Scientist: This site on the phage tail assembly protein mixes carboxylates, glutamine amides and nonpolar groups, so a binder has to cover it without leaving polar atoms stripped of water and unpaired.

The target sequence is: METKTNEKLELVKDGSVTQKEGVVTFKKPYQFEGQTYESVDLSGIDDLTGDDLLEADRAYTASGQFSPLPEMTLAYAFSIAATVTQQPVEFYRALPAKEGLKIKNEVIRFLNN

The starting minibinder, 63 residues long, is: MTAEERIRELVEEFEDPAARKRAEDYYNIGRRMIRKGKSPAEVEADSREKLRRLREFARERAQ

The predicted pose of the binder on its target:
């Protein structure tokens, strides 16, 4: 029965699971330039081409940041997210830090799969 | 006029430098999507909505 108490939360998570393929839901509504966002949909990463990745790589390289790590930096991840959501990169740079890290992690997860 | 040119005209209406810079970001995003082969009509509709909301936000911020 203790796991049953979490069924409402799991149902919310199940609804989130239905949308969780690429959808990052914010802990609190995020306001950007007078608009309120509860989530962003990063599923457009599946439609990216190598040309899109090259454009994001140019933006990352232009920032002066390049890491030998195979994982993307925040700057690269935000460039990808901005491209697929048709938002300015400032949308992602202004997120609360924890939400920005969720975006980075989801971008990395999507690109690795 | 093309979808890109119509969006560009909307960008030109912004006077505040910060808002203008953001509007140019939306223009460049839309132009890239059209070059990728996305429907120009869908891109234009999305860009128009974003620019309209940006204009309202900039107006309210100007007090």
């Amino acid at each position: 029965m203790e796991t049953k108490t979490n069924e409402k939360l799991e149902l919310v998570k199940d609804g989130s699971v239905t949308q969780k393929e690429g959808v990052v839901t914010f802990k609190k509504p995020y306001q950007f330039e007078g608009q309120t966002y509860e989530s962003v949909d990063l599923s457009g990463i599946d439609d990216l081409t190598g040309d899109d990745l090259l454009e994001a790589d140019r933006a990352y390289t232009a920032s002066g940041q390049f890491s030998p790590l195979p994982e993307m930096t925040l700057a690269y991840a935000f460039s990808i997210a901005a491209t697929v959501t048709q938002q300015p990169v400032e949308f992602y740079r202004a997120l609360p830090a924890k939400e920005g890290l969720k975006i980075k992690n989801e971008v990395i997860r999507f690109l690795n799969n | 006029m093309t979808a890109e040119e119509r969006i560009r005209e909307l960008v030109e209406e912004f006077e505040d430098p910060a808002a203008r810079k953001r509007a140019e970001d939306y223009y460049n995003i839309g132009r890239r999507m059209i070059r990728k082969g996305k429907s120009p009509a869908e891109v234009e509709a999305d860009s128009r909505e974003k620019l309209r909301r940006l204009r309202e936000f900039a107006r309210e911020r100007a007090q």

How do they meet?

Colleague: Every structure and outcome here is a computed prediction, with nothing measured experimentally. The binder's second helix lies across the target loop from Q86 to P88, with salt bridges on either side. Its third helix reaches target E33, G34, Q35 and Q86.

Scientist: What does D to F at position 25 of the binder do?

Colleague: The design ranks worse and is dropped. The aspartate, in the second helix, rests against target P88. With phenylalanine the model cannot place the binder reliably, so there are no new contacts to interpret.

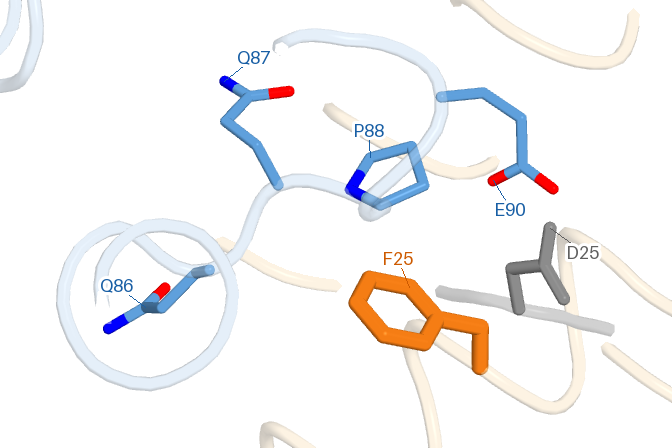
D to F at position 25, with the old side chain gray, the new one orange, and target Q86, Q87, P88 and E90 blue. Each close-up shows one of several predicted models, with close polar atoms joined by dashes; a bond that most other predictions lack is treated as absent in the text.

Scientist: And D to Q at position 46?

Colleague: Predicted affinity rises, and this becomes the working design. The mutation removes a negative charge from the third helix, but neither residue touches the target consistently, so contacts don't explain the gain.

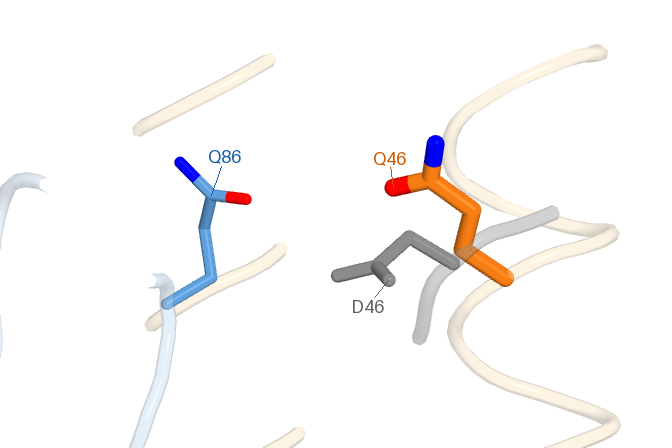
D to Q at position 46, with target Q86.

Scientist: What about R to A at position 8 with K to H at position 50?

Colleague: The pair is predicted to be beneficial, and both stay. Position 8, in the first helix, has no stable target contact either way. In the third helix, H50 gives up the lysine's hydrogen bond to the backbone of target Q86.

Elsewhere, binder D25 gains a hydrogen bond to the backbone of target V89, R35 pairs with target D52, and R53 leans on target E33. Binder K21 and R22 lose salt bridges to target E90, and R22 stops packing against E33. Neither mutation can be credited alone.

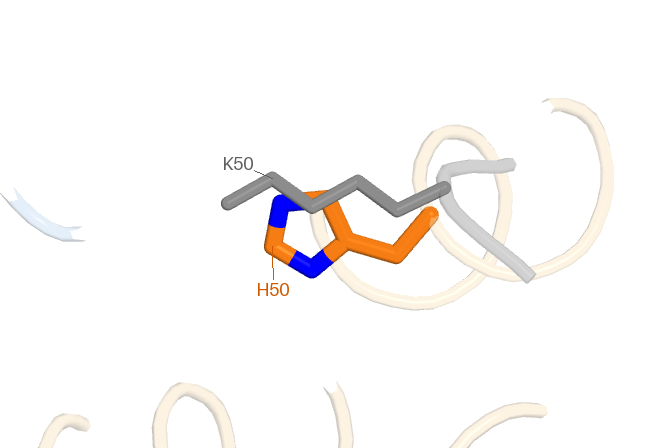
K to H at position 50, with the old binder laid onto the new pose.

Scientist: What does D to F at position 25 do in this background?

Colleague: Here it ranks better and is kept. The aspartate touches target P88 and hydrogen-bonds to the V89 backbone, whereas the ring lies against target A82, Q86, Q87 and P88, plausibly burying more nonpolar surface. Binder R22 regains its bridge to target E90 but loses its packing there, R32 settles against target D52, and K36 bonds to the backbone of target D47. Binder Y26 loses its hold on target E33 and P88. The same mutation hurts the starting design, so its value depends on the other residues present.

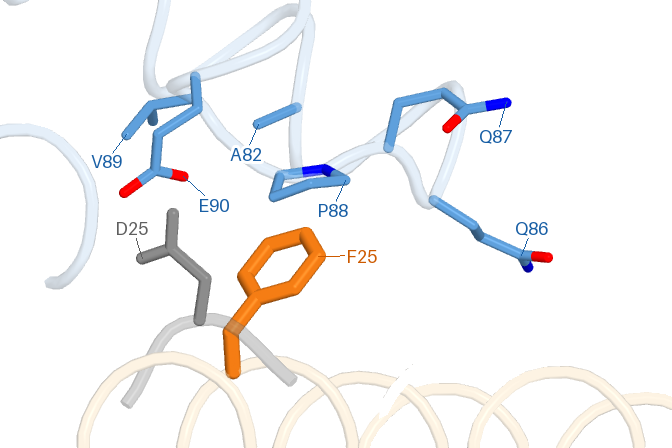
D to F at position 25, with target A82 and Q86 through E90.

Scientist: How about I to M at position 29 with S to A at position 47?

Colleague: Predicted affinity falls sharply, so neither is kept. Binder I29, in the second helix, sits against target Q86, while S47, in the third, has no regular target partner. The new design has no dependable placement.

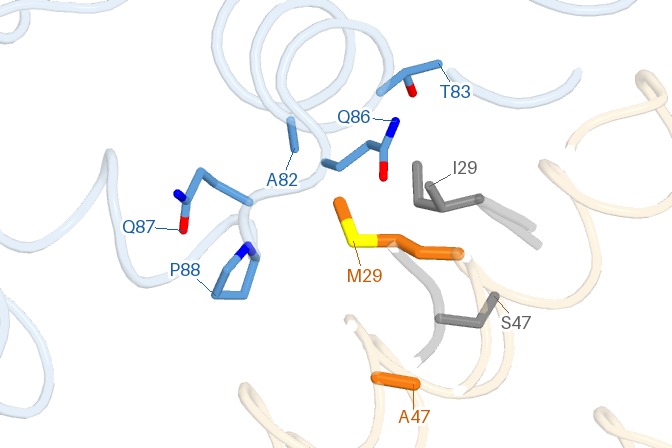
I to M at position 29 and S to A at position 47, with target A82, T83 and Q86 through P88.

Scientist: And I to M at position 29 with K to R at position 38?

Colleague: This ranks far worse too. Binder position 38 is in a loop without lasting target contact, and the complex is again uncertain. The shared methionine is the natural suspect, perhaps fitting against target Q86 less well than branched isoleucine, but no design isolates it.

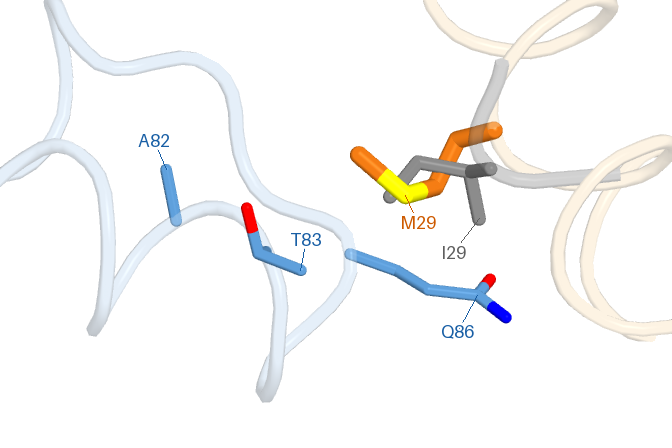
I to M at position 29, with target A82, T83 and Q86.

Scientist: What happens with A to R at position 45?

Colleague: The predicted effect is strongly negative, and alanine stays. This third-helix residue has no persistent target contact, so the interface doesn't reveal why arginine leaves the binding arrangement unresolved.

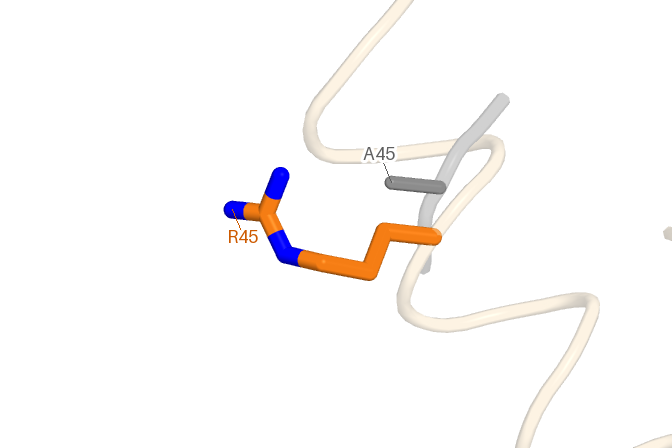
A to R at position 45, with no target residue near enough to draw.

Scientist: Take N to K at position 28 with Q to F at position 46.

Colleague: By the model, that design is much less likely to bind, and it is set aside. Position 28, in the second helix, only grazes target E55 before and after. F46 presses on target Q86, which glutamine merely brushes, but binder K36 loses its salt bridge to target D52. That loss may matter, though the mutations' effects can't be separated.

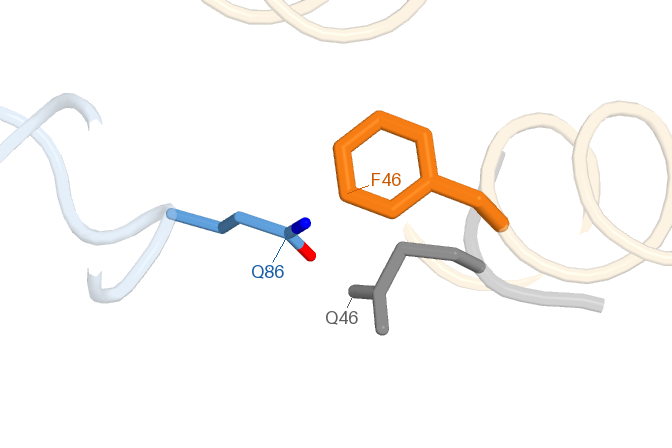
Q to F at position 46, with target Q86.

Scientist: And Q to E at position 46 with F to W at position 57?

Colleague: Together they are predicted to be strongly deleterious, and both are dropped. E46 skims target Q86 as glutamine does, while W57, in the third helix, lies more fully against target E33 than phenylalanine does. Restoring a negative charge at 46 might be costly, given that glutamine outranks aspartate, but tryptophan could also be responsible.

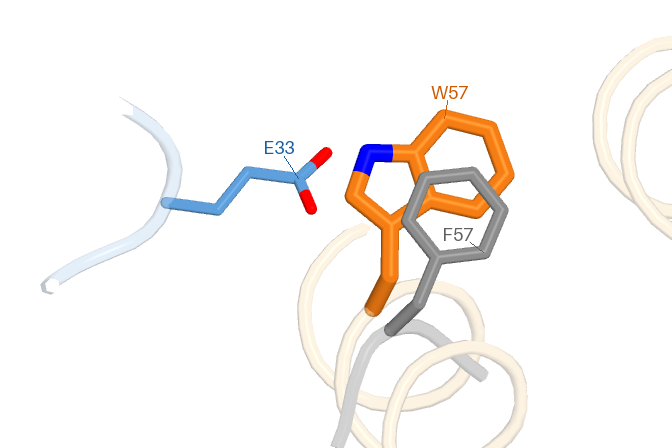
F to W at position 57, with target E33.

Scientist: What about E to S at position 42?

Colleague: It ranks far worse, so glutamate remains. Binder E42, in the third helix, has no steady partner on the target, and the serine design yields no trustworthy complex. Contacts leave this unexplained.

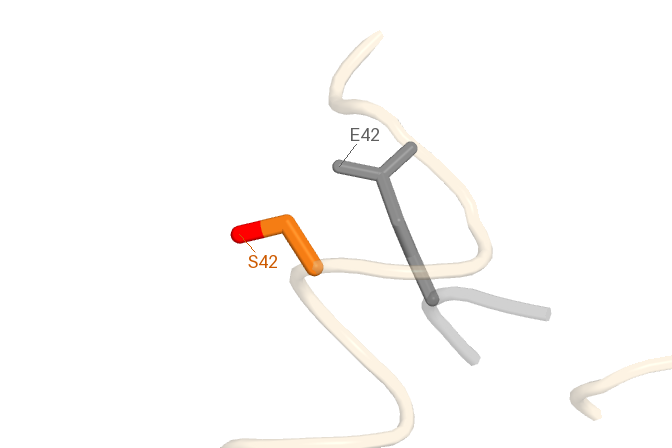
E to S at position 42, with no target residue near enough to draw.

Scientist: And R to A at position 22?

Colleague: Predicted affinity falls steeply, and arginine stays. From the second helix, R22 forms salt bridges with target E33 and E90 and rests on P88. Alanine has neither the charge nor the reach, which probably explains why the model finds no convincing fit.

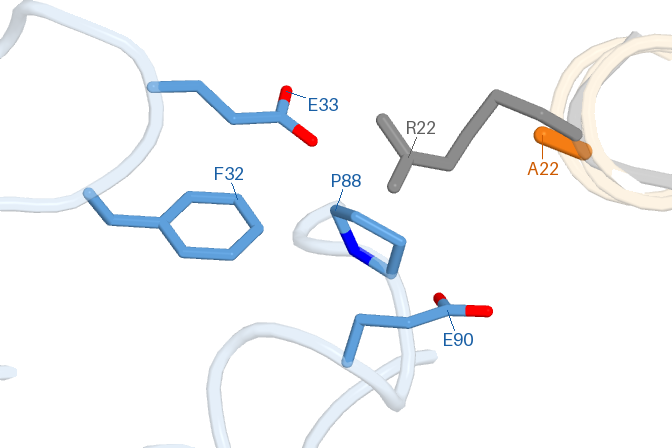
R to A at position 22, laid onto the earlier design's pose, with target F32, E33, P88 and E90.

Scientist: What does E to R at position 56 do?

Colleague: The predicted effect is positive, and it joins the working design. In the third helix, glutamate makes no lasting contact, and arginine only brushes target E33 and G34. Elsewhere, binder K21 regains its bridge to target E90, while binder Q46 hydrogen-bonds to target Q86 and H50 packs against it. Reversing the charge near an acidic loop may help even without a direct salt bridge.

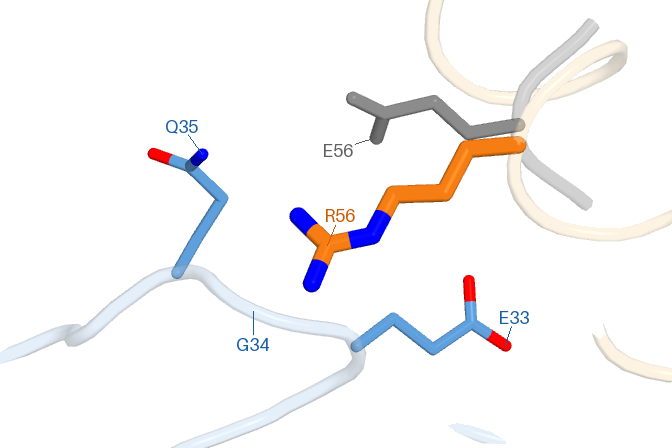
E to R at position 56, with target E33, G34 and Q35.

Scientist: How about Y to Q at position 26 with R to L at position 32?

Colleague: That design ranks far worse and is discarded. Both positions are in the second helix. Y26 lightly touches target Q86 and P88, while R32 lies against target D52 and T83 and forms a salt bridge with D52. Losing that charge is a plausible cause, but the new placement is uncertain and the mutation at 26 may contribute.

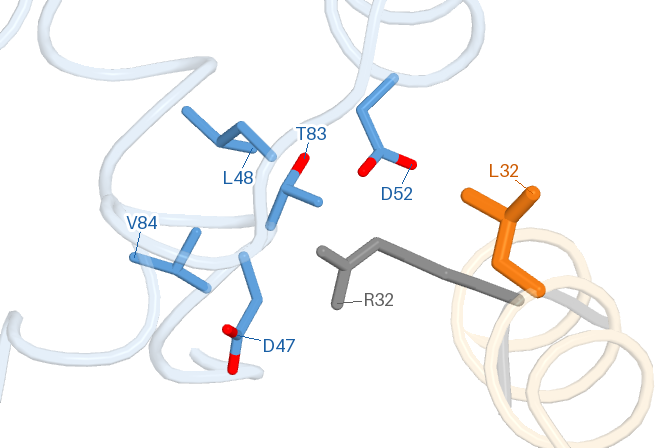
R to L at position 32, laid onto the earlier design's pose, with target D47, L48, D52, T83 and V84.

Scientist: And R to W at position 22?

Colleague: The model makes it much less likely to bind, so it isn't kept. No reliable complex emerges. Tryptophan could in principle cover target P88, but it cannot replace arginine's salt bridges to target E33 and E90.

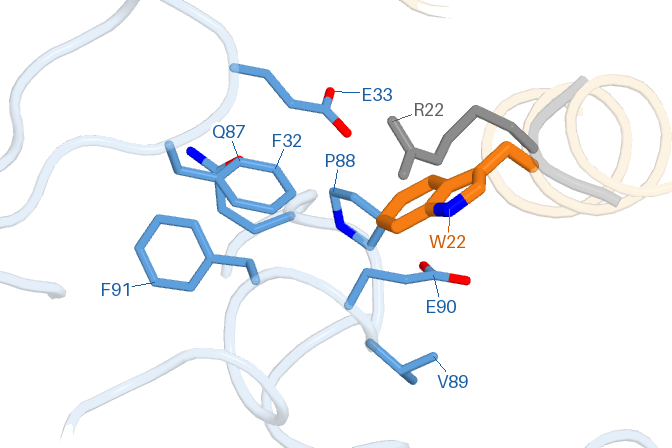
R to W at position 22, laid onto the earlier design's pose, with target F32, E33 and Q87 through F91.

Scientist: What about R to L at position 22?

Colleague: Predicted affinity again falls a long way, and R22 stays. Leucine offers only hydrocarbon to target E33, P88 and E90, and the binder finds no settled position. With small, aromatic and aliphatic replacements all ranking far worse, arginine's charge and reach seem to be what count.

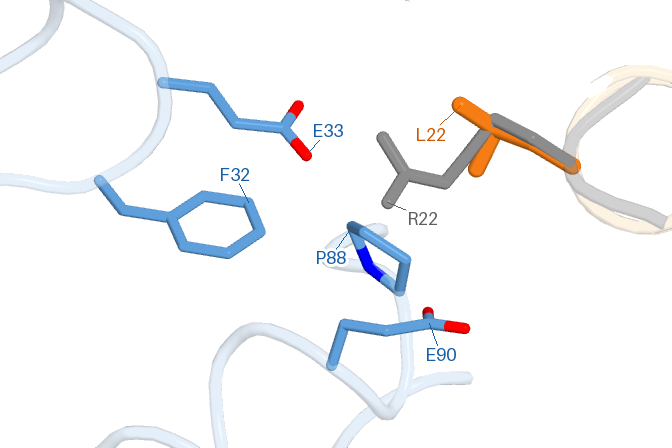
R to L at position 22, laid onto the earlier design's pose, with target F32, E33, P88 and E90.

Scientist: And R to Y at position 32?

Colleague: It is predicted to be highly deleterious, leaving the working design unchanged. Arginine contacts target D52 and T83, whereas the tyrosine design has no credible placement. This mutation isolates position 32 and suggests that a neutral ring cannot stand in for the salt bridge to D52.

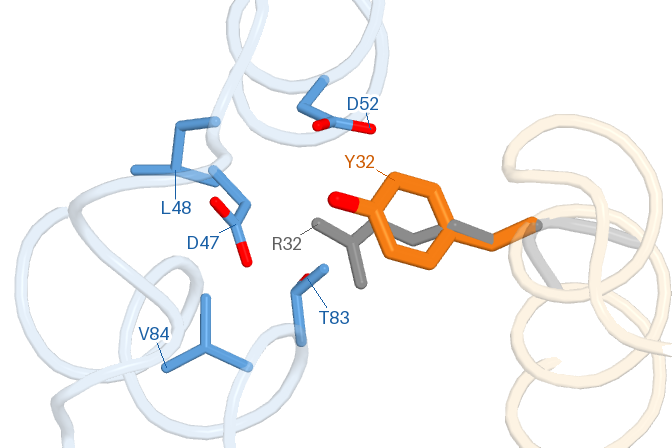
R to Y at position 32, laid onto the earlier design's pose, with target D47, L48, D52, T83 and V84.

Scientist: Which design is best overall?

Colleague: The one carrying A8, F25, Q46, H50 and R56, which ranks far better than the start.

Its sequence is: MTAEERIAELVEEFEDPAARKRAEFYYNIGRRMIRKGKSPAEVEAQSREHLRRLRRFARERAQ

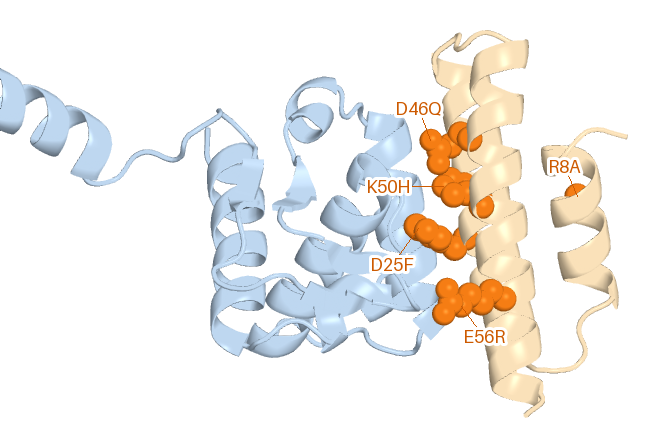
The whole final complex, with the target pale blue, the binder pale orange, and side chains that differ from the start as orange spheres.

Scientist: So what does this target want from a binder?

Colleague: The predictions favor a helix with a nonpolar center and long, positive side chains on both flanks. In the confidently modelled final interface, binder F25 covers target A82 and Q86 through P88, and I29 meets target T83 and Q86. On one flank, binder K21 pairs with target E90, and R22 with both E33 and E90. On the other, binder R32, R35 and K36 converge on target D52. The third helix adds polar support, with Q46 and H50 against target Q86, and R53 hydrogen-bonding to target Y37 and Q87.

They disfavor the uncharged replacements tried at 22 and 32 and, less certainly, methionine at 29 and an acid at 46. They also warn against treating positions outside the interface, such as 42 and 45, as free to change. Even phenylalanine at 25 is favored only once other mutations are in place.